# Shaping a minibinder for a bacterial helix-turn-helix protein

The target is a bacterial DNA-binding helix-turn-helix protein, or possibly one domain of it.

Target sequence: MWLRSKKEFMKKFGKRVKMFRLLTNLTQEQLAEKCDCSAQTISGIETGYSFPSSNILFKLAEILEVSPAEFFKFENVSGKEINSMVQQLSEEFVNLSEEQQKIMIKIMKVL

Its binding site is mostly helical, with hydrophobic side chains set among charged and polar ones. The binder has 70 residues and three helices.

Starting binder sequence: SILEDPGASPGERLRRRHIALRFIIRAVRRIGPDDLEALIDEVVRILSAIFGFDRRRAARARRALERVLL

In silico complex, binder last:
């Protein structure tokens, strides 16, 4: 998990927090409010200036609806992890209706 | 294609594609065929968040999606 330096680690961690915030369609201010912290705290985390306390880390995971582990997934993907990814995607795809599956296939063709 | 990611390592590309597909499947499930315009909006938003699309790249992605869904 530890990369070449703490600075590099904190930057990559912060980029993933930002990605999940944007996926959840929240501004830094909105996320800060939900985490009961300042927008400067969120900005510092996202830019790699600071690392969240355990309380803020778990609030981030809760609000962004992801496992805390997701914030640490920066680098290479193992064979076991690839198998898990394929299984997860397959399970979610087969739970779509037939019409929804056709829509998803159309989207995949232009990706 | 929409998901070109030339600066990313192979592992980063795979993780980003995986996250993208997961969130798009969920968007399709939630929005479905009932509102294809809203679905396209959401897919572009998801892709922009993951891949850091600028305005031009987001517009290209939107047009590609419109061509296959509308």
């Amino acid at each position: 998990m530890w990369l070449r330096s703490k600075k590099e680690f904190m930057k990559k961690f912060g980029k993933r927090v930002k990605m999940f915030r944007l996926l959840t369609n929240l501004t830094q201010e909105q996320l800060a409010e939900k985490c009961d912290c300042s927008a400067q705290t969120i900005s510092g985390i996202e830019t790699g200036y600071s690392f969240p306390s355990s309380n803020i880390l778990f609030k981030l995971a809760e609000i962004l609806e992801v496992s805390p582990a997701e914030f640490f997934k920066f680098e290479n993907v193992s064979g076991k992890e690839i198998n898990s990814m394929v299984q997860q995607l397959s399970e979610e795809f087969v739970n779509l209706s037939e019409e929804q599956q056709k829509i998803m296939i159309k989207i995949m063709k232009v990706l | 294609s929409i998901l070109e990611d030339p600066g990313a390592s192979p592992g980063e590309r795979l993780r980003r594609r995986h996250i993208a597909l997961r969130f798009i499947i969920r968007a399709v499930r939630r929005i479905g065929p009932d509102d294809l315009e809203a679905l396209i909006d959401e897919v572009v938003r998801i892709l922009s968040a993951i891949f850091g699309f600028d305005r031009r790249r987001a517009a290209r992605a939107r047009r590609a999606l419109e061509r296959v869904l509308l």

All structures and binding outcomes here come from computation, not experiment. Each mutant is built on and compared with the baseline, the best design so far. Residues belong to the binder unless marked as the target's.

## Around the target's C-terminal end

What do Ile2→Trp and Val68→Tyr do? Predicted binding stays about the same. Trp2 keeps isoleucine's contacts with target Val110 and Leu111 but loses a backbone hydrogen bond, while Tyr68 trades target Lys106 for Lys109. Larger rings seem to add little here.

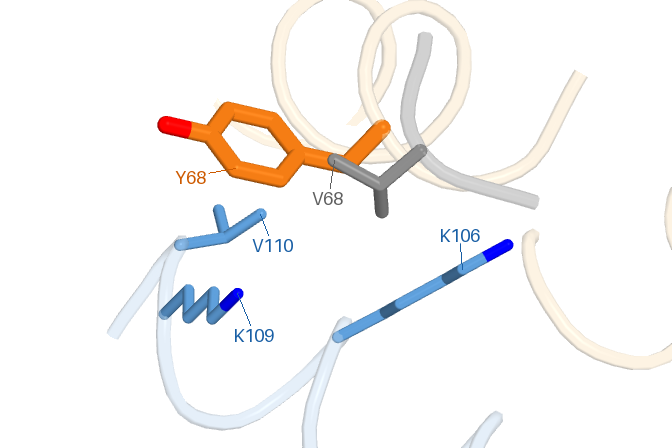
Val68→Tyr beside target Lys106, Lys109 and Val110, with the old side chain gray, the new one orange and target residues blue. Dashes in these pictures mark polar contacts in a single prediction; the text counts only contacts that most of the models share.

How does Gly32→Trp fare with Val43→Ala? It ties the baseline in silico. In a loop, Trp32 lies against target Glu99, Gln100 and Ile103, where glycine made little contact. Ala43 loses a faint touch on target Ile107, and two backbone hydrogen bonds to target Leu111 disappear, perhaps offsetting the new packing.

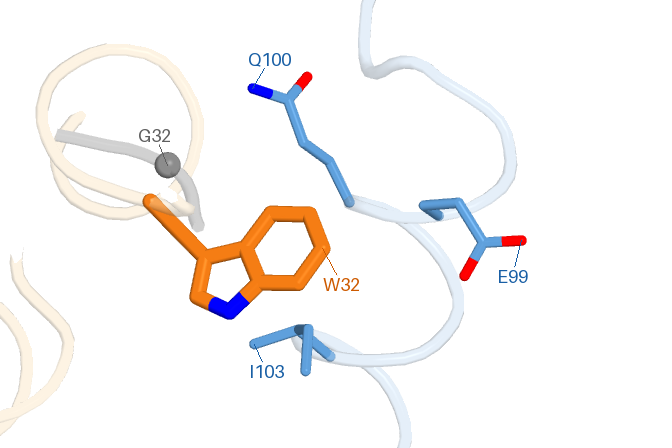
Gly32→Trp beside target Glu99, Gln100 and Ile103.

What follows from Leu39→Val and Leu65→Val? The model finds no real difference. Position 39 only grazes the target either way. Val65 draws back from target Ile107, but Val43 now meets that residue and may compensate.

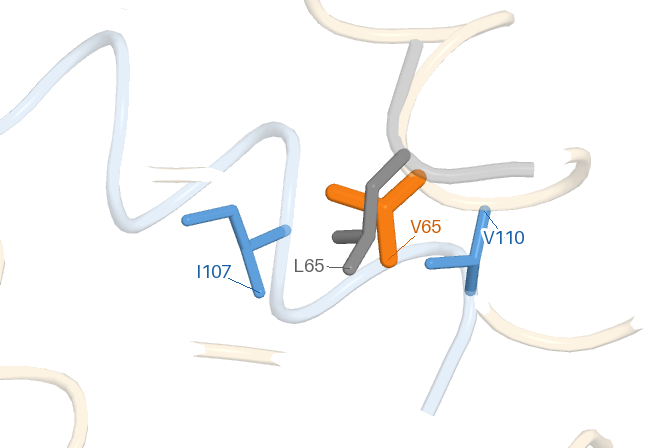
Leu65→Val beside target Ile107 and Val110.

And Ile25→Ala with Arg29→Glu? Predicted binding is level, so the starting design remains the baseline. Ile25 touches target Glu92, Phe93, Leu96 and Met104; alanine reaches only the last. Position 29 bonds to target Gln100 through its backbone, which may explain why reversing the charge is tolerated.

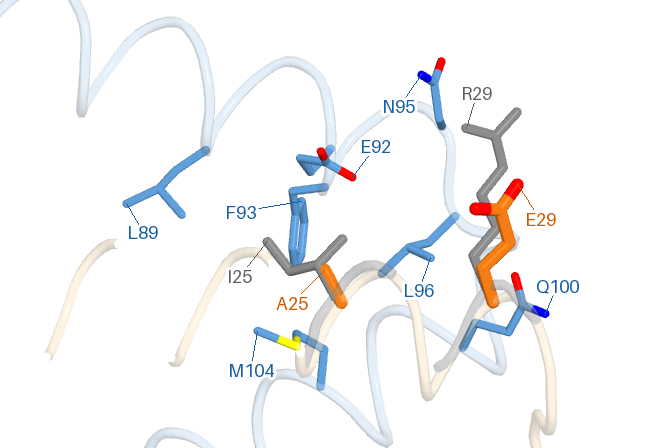
Ile25→Ala and Arg29→Glu near target Glu92, Phe93, Leu96, Gln100 and Met104.

## The patches around target Leu23 and Leu89, and their flanks

What happens with Leu3→Thr and Ala49→Val? The modelled interface improves, and this mutant becomes the baseline. Val49 keeps alanine's contacts with target Leu22 and Leu23 and adds target Met19, plausibly filling out a hydrophobic patch. Thr3, like leucine, touches target Leu111 and hydrogen-bonds to its backbone. Either mutation could be responsible.

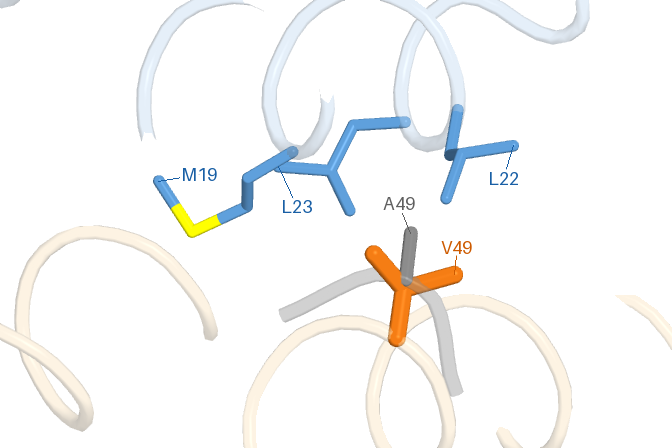
Ala49→Val beside target Met19, Leu22 and Leu23.

How do His18→Tyr and Phe23→Tyr compare? They bring a predicted gain, and both are carried forward. The partners of these helix 1 positions hardly change: target Met85, Gln88 and Leu89 for Tyr18, and target Phe20 and Leu23 for Tyr23. Arg22 also settles against target Leu89, but the contacts offer no clear explanation.

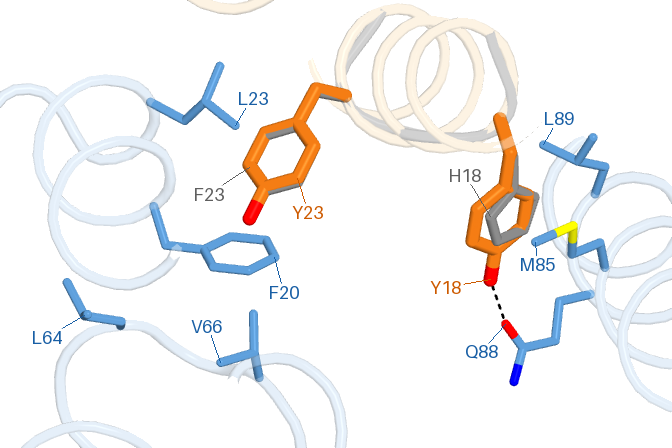
His18→Tyr and Phe23→Tyr near target Phe20, Leu23, Met85, Gln88 and Leu89.

What about Leu14→Ala with Tyr18→Gln? The predicted loss is large. Leu14 rests on target Val77 and Ile82, whereas alanine only brushes the latter. Gln18 still meets target Met85 and Leu89 but lacks the hydrogen bond to target Gln88. Both mutations remove hydrophobic surface, a likely cost.

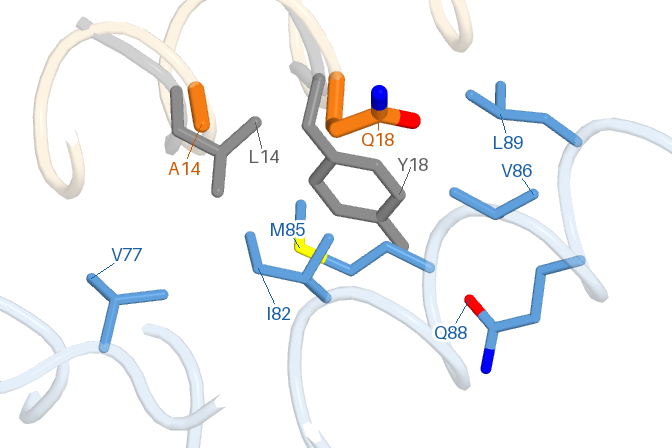
Leu14→Ala and Tyr18→Gln near target Val77, Ile82, Met85, Gln88 and Leu89.

Where do Ile46→Leu and Leu65→Ile lead? Modelled binding holds steady, and the baseline stays. Position 46 loosens its contact with target Leu23, while position 65 leaves target Ile107 and only skims Val110. These positions seem to tolerate some slack.

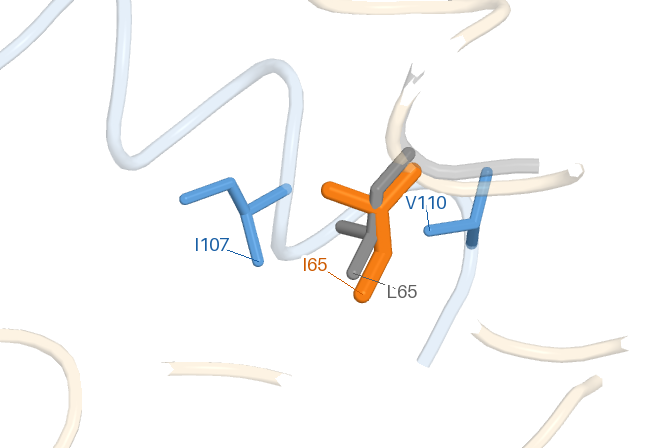
Leu65→Ile beside target Ile107 and Val110.

What comes of Leu21→Ser and Arg26→Ala? This mutant outperforms the baseline in silico and replaces it. Ser21 still touches target Leu89, while Ala26 gives up a salt bridge to target Glu92. Leu14 gains target Met85, and Tyr18 and Arg22 now lie against target Gln88 without hydrogen bonds. Smaller side chains may let helix 1 settle differently, though the contacts leave the cause open.

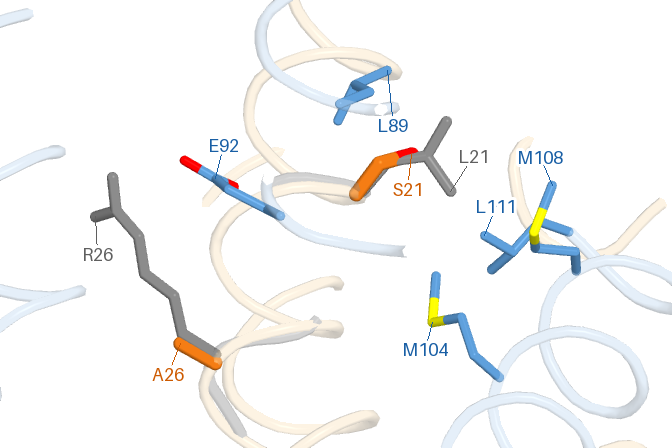
Leu21→Ser and Arg26→Ala near target Leu89, Glu92 and Met104.

How does the design respond to Ile19→Lys and Arg45→Tyr? It is much less likely to bind, by the model. Ile19's contact with target Met19 vanishes, as do Arg45's hydrogen bonds to the backbone of target Leu22 and Leu23. Neither replacement finds a steady partner. A charge at a hydrophobic patch and the missing bonds could both matter.

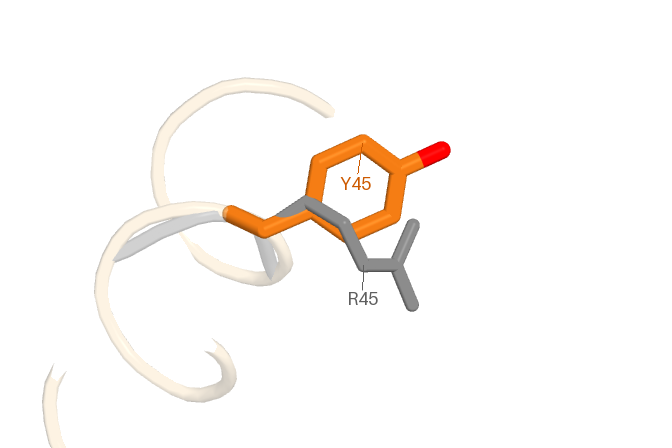
Arg45→Tyr, with the old binder laid onto the new pose and no target residue near enough to draw.

## Along helix 1 and neighboring helix 2

What is the effect of Tyr18→His with Ile25→Ala? The modelled interface deteriorates sharply. His18 hydrogen-bonds to target Gln88 but loses target Leu89, and Ala25 again keeps only target Met104. Since Ala25 is tolerated in an earlier mutant, suspicion falls on position 18, although the surrounding sequence differs.

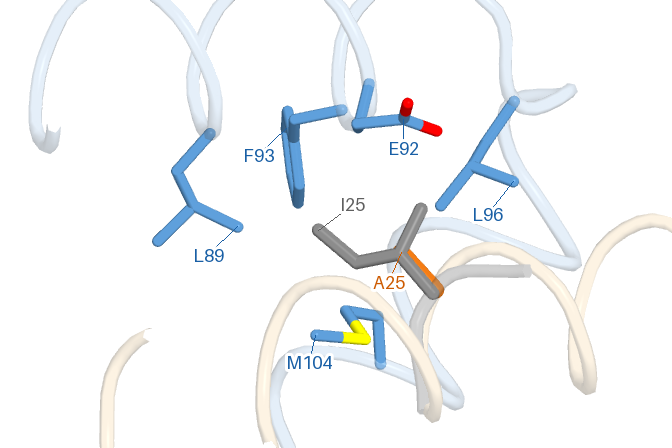
Ile25→Ala beside target Glu92, Phe93, Leu96 and Met104.

How about Tyr23→Phe and Glu42→Asp? The pair underperforms by a wide margin in silico. Phe23 keeps the ring contacts with target Phe20 and Leu23, and the shorter Asp42 loses only a glancing contact with target Asn25. Such small changes do not account for the size of the drop.

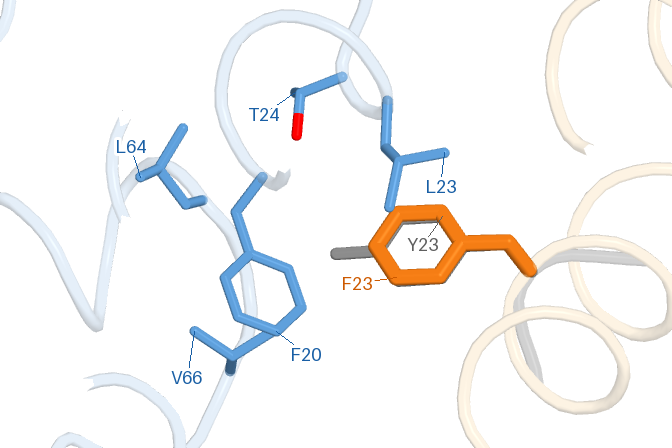
Tyr23→Phe beside target Phe20, Leu23, Leu64 and Val66.

What if Tyr18→His and Tyr23→Phe restore the starting residues? A large predicted loss results. Both rings keep their target partners, with His18 hydrogen-bonding to target Gln88. This supports the value of the tyrosine pair without separating its members.

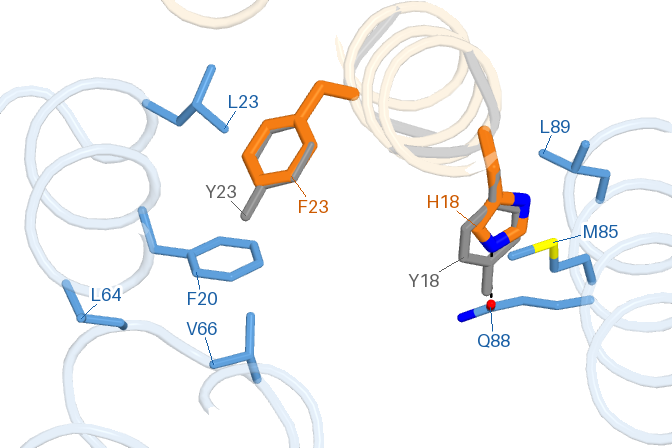
Tyr18→His and Tyr23→Phe near target Phe20, Leu23, Met85, Gln88 and Leu89.

Where does Tyr23→Phe with Ile46→Val land? By the model, it is less likely to bind. Both positions still touch target Leu23, and Phe23 retains target Phe20. Farther away, Ala64 loses target Val110, but the local contacts reveal no cause.

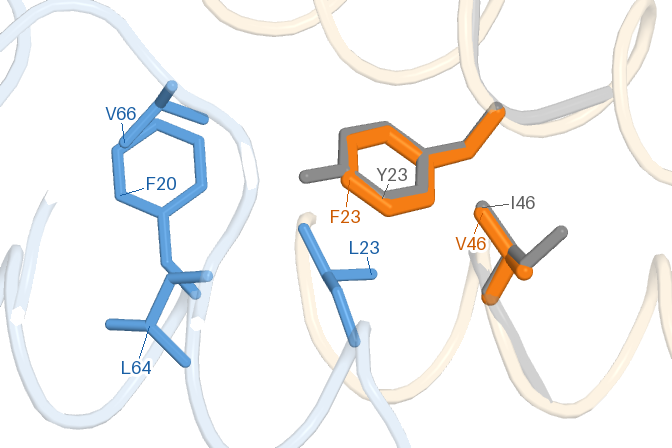
Tyr23→Phe and Ile46→Val near target Phe20, Leu23, Leu64 and Val66.

What do Leu14→Val and Arg45→Asn bring? They give a predicted loss. Val14 keeps target Val77 but not Ile82 or Met85. Asn45 merely brushes target Asn25, without arginine's bonds to the target backbone. Both replacements appear too short for these contacts.

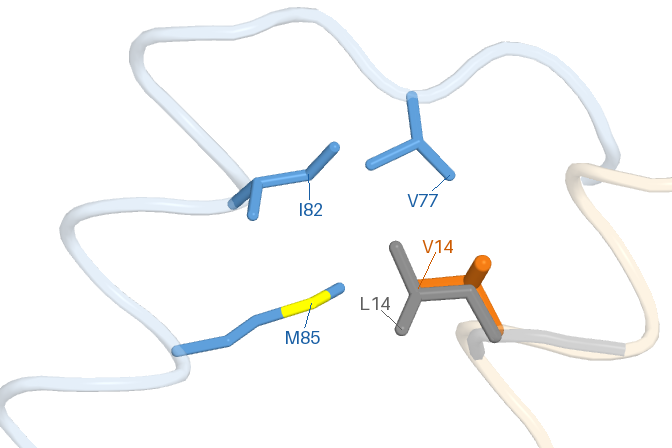
Leu14→Val beside target Val77, Ile82 and Met85.

How do Ile46→Phe and Ile50→Leu play out? The modelled interface deteriorates greatly. Both helix 2 positions leave target Leu23, with Phe46 meeting target Ser54 and Leu50 meeting target Phe72. Tyr23 also loses target Phe20. The binder appears to shift, perhaps because the new shapes fit the original patch poorly.

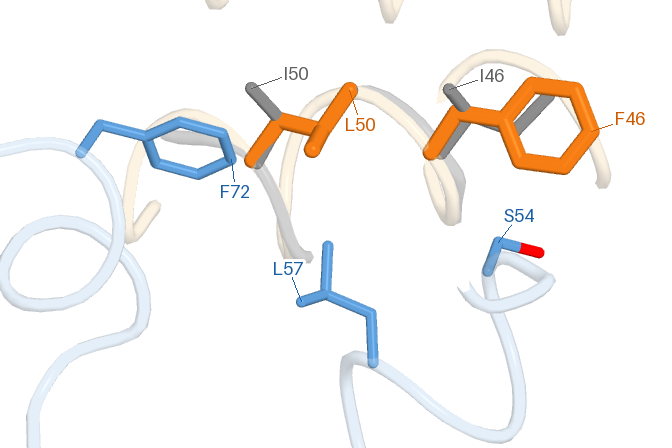
Ile46→Phe and Ile50→Leu near target Ser54, Leu57 and Phe72, with the old binder laid onto the new pose.

## The aromatic positions and surrounding contacts

What happens when Tyr18→Phe and Tyr23→Phe remove both hydroxyl groups? The mutant strongly underperforms in silico. Both rings keep all their target partners, so the contacts do not explain it. At least one hydroxyl appears to matter, possibly because a polar tip suits a partly exposed ring.

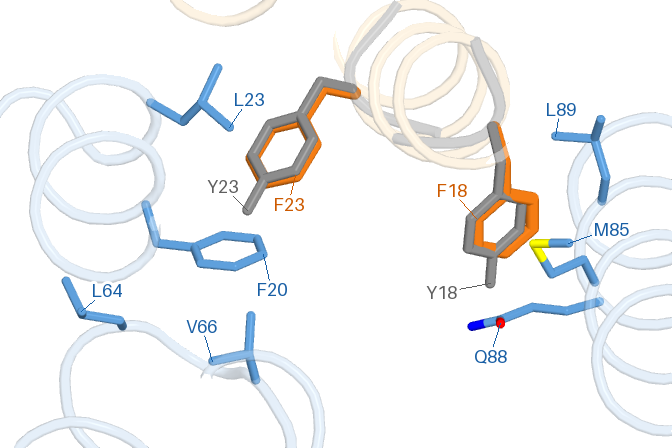
Tyr18→Phe and Tyr23→Phe near target Phe20, Leu23, Met85, Gln88 and Leu89.

And Tyr18→Phe alongside Ile25→Glu? The model rates binding as less likely. Phe18 preserves tyrosine's contacts. Glu25 loses target Phe93 and puts a negative charge next to target Glu92, so repulsion may contribute, as may the missing hydroxyl.

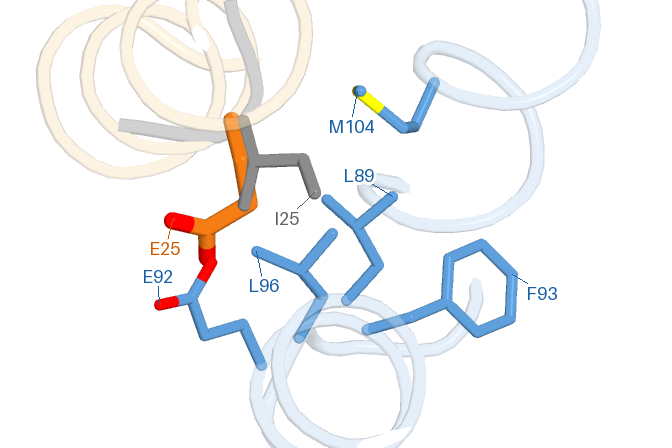
Ile25→Glu beside target Glu92, Phe93, Leu96 and Met104.

How does Tyr23→Val fare with Ala64→Ile? It suffers a large predicted loss. Val23 leaves target Phe20 and Leu23 and only grazes target Ser54, suggesting a shifted pose. Position 64, on helix 3, touches target Val110 either way, which makes the change at 23 the likelier cause.

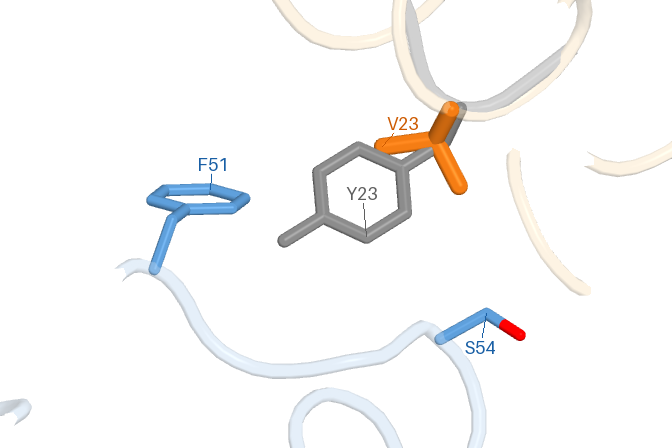
Tyr23→Val near target Phe51 and Ser54, with the old binder laid onto the new pose.

## The whole interface

The best design carries Leu3→Thr, His18→Tyr, Leu21→Ser, Phe23→Tyr, Arg26→Ala and Ala49→Val. It far outperforms the start in silico, and its interface is predicted with confidence.

Final binder sequence: SITEDPGASPGERLRRRYIASRYIIAAVRRIGPDDLEALIDEVVRILSVIFGFDRRRAARARRALERVLL

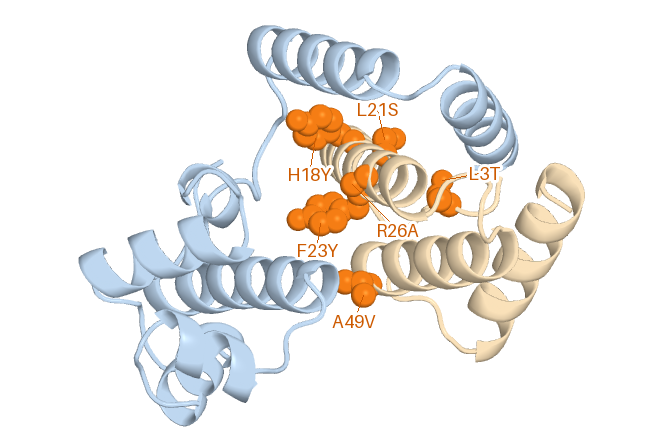
The final complex, with the target pale blue, the binder pale orange and side chains that differ from the start as orange spheres.

## What this target wants from a binder

The predictions favor a largely hydrophobic interface led by helix 1, with tyrosines at 18 and 23. Tyr18 covers target Met85, Gln88 and Leu89, while Tyr23 covers target Phe20 and Leu23. Every mutant that replaces either tyrosine underperforms in silico, even with phenylalanine, though each also carries a second mutation.

Around them, the model favors aliphatic side chains: leucine at 14 and isoleucine at 19 and, less certainly, 25. On helix 2, it favors Ile46, Val49 and Ile50 around target Leu23, with the long Arg45 donating hydrogen bonds to the target backbone. Small residues suit 21 and 26 as a pair, even at the cost of a salt bridge. The binder's N-terminus, including Thr3, and helix 3 cover the target's C-terminal end, where positions 2, 65 and 68 accept the substitutions tried.

The paired results argue against a positive charge at 19, a negative one at 25, shorter side chains at 14 and 45, and phenylalanine at 46 combined with leucine at 50. Adding large aromatic rings at 2, 32 or 68 brings no predicted gain in the combinations tested.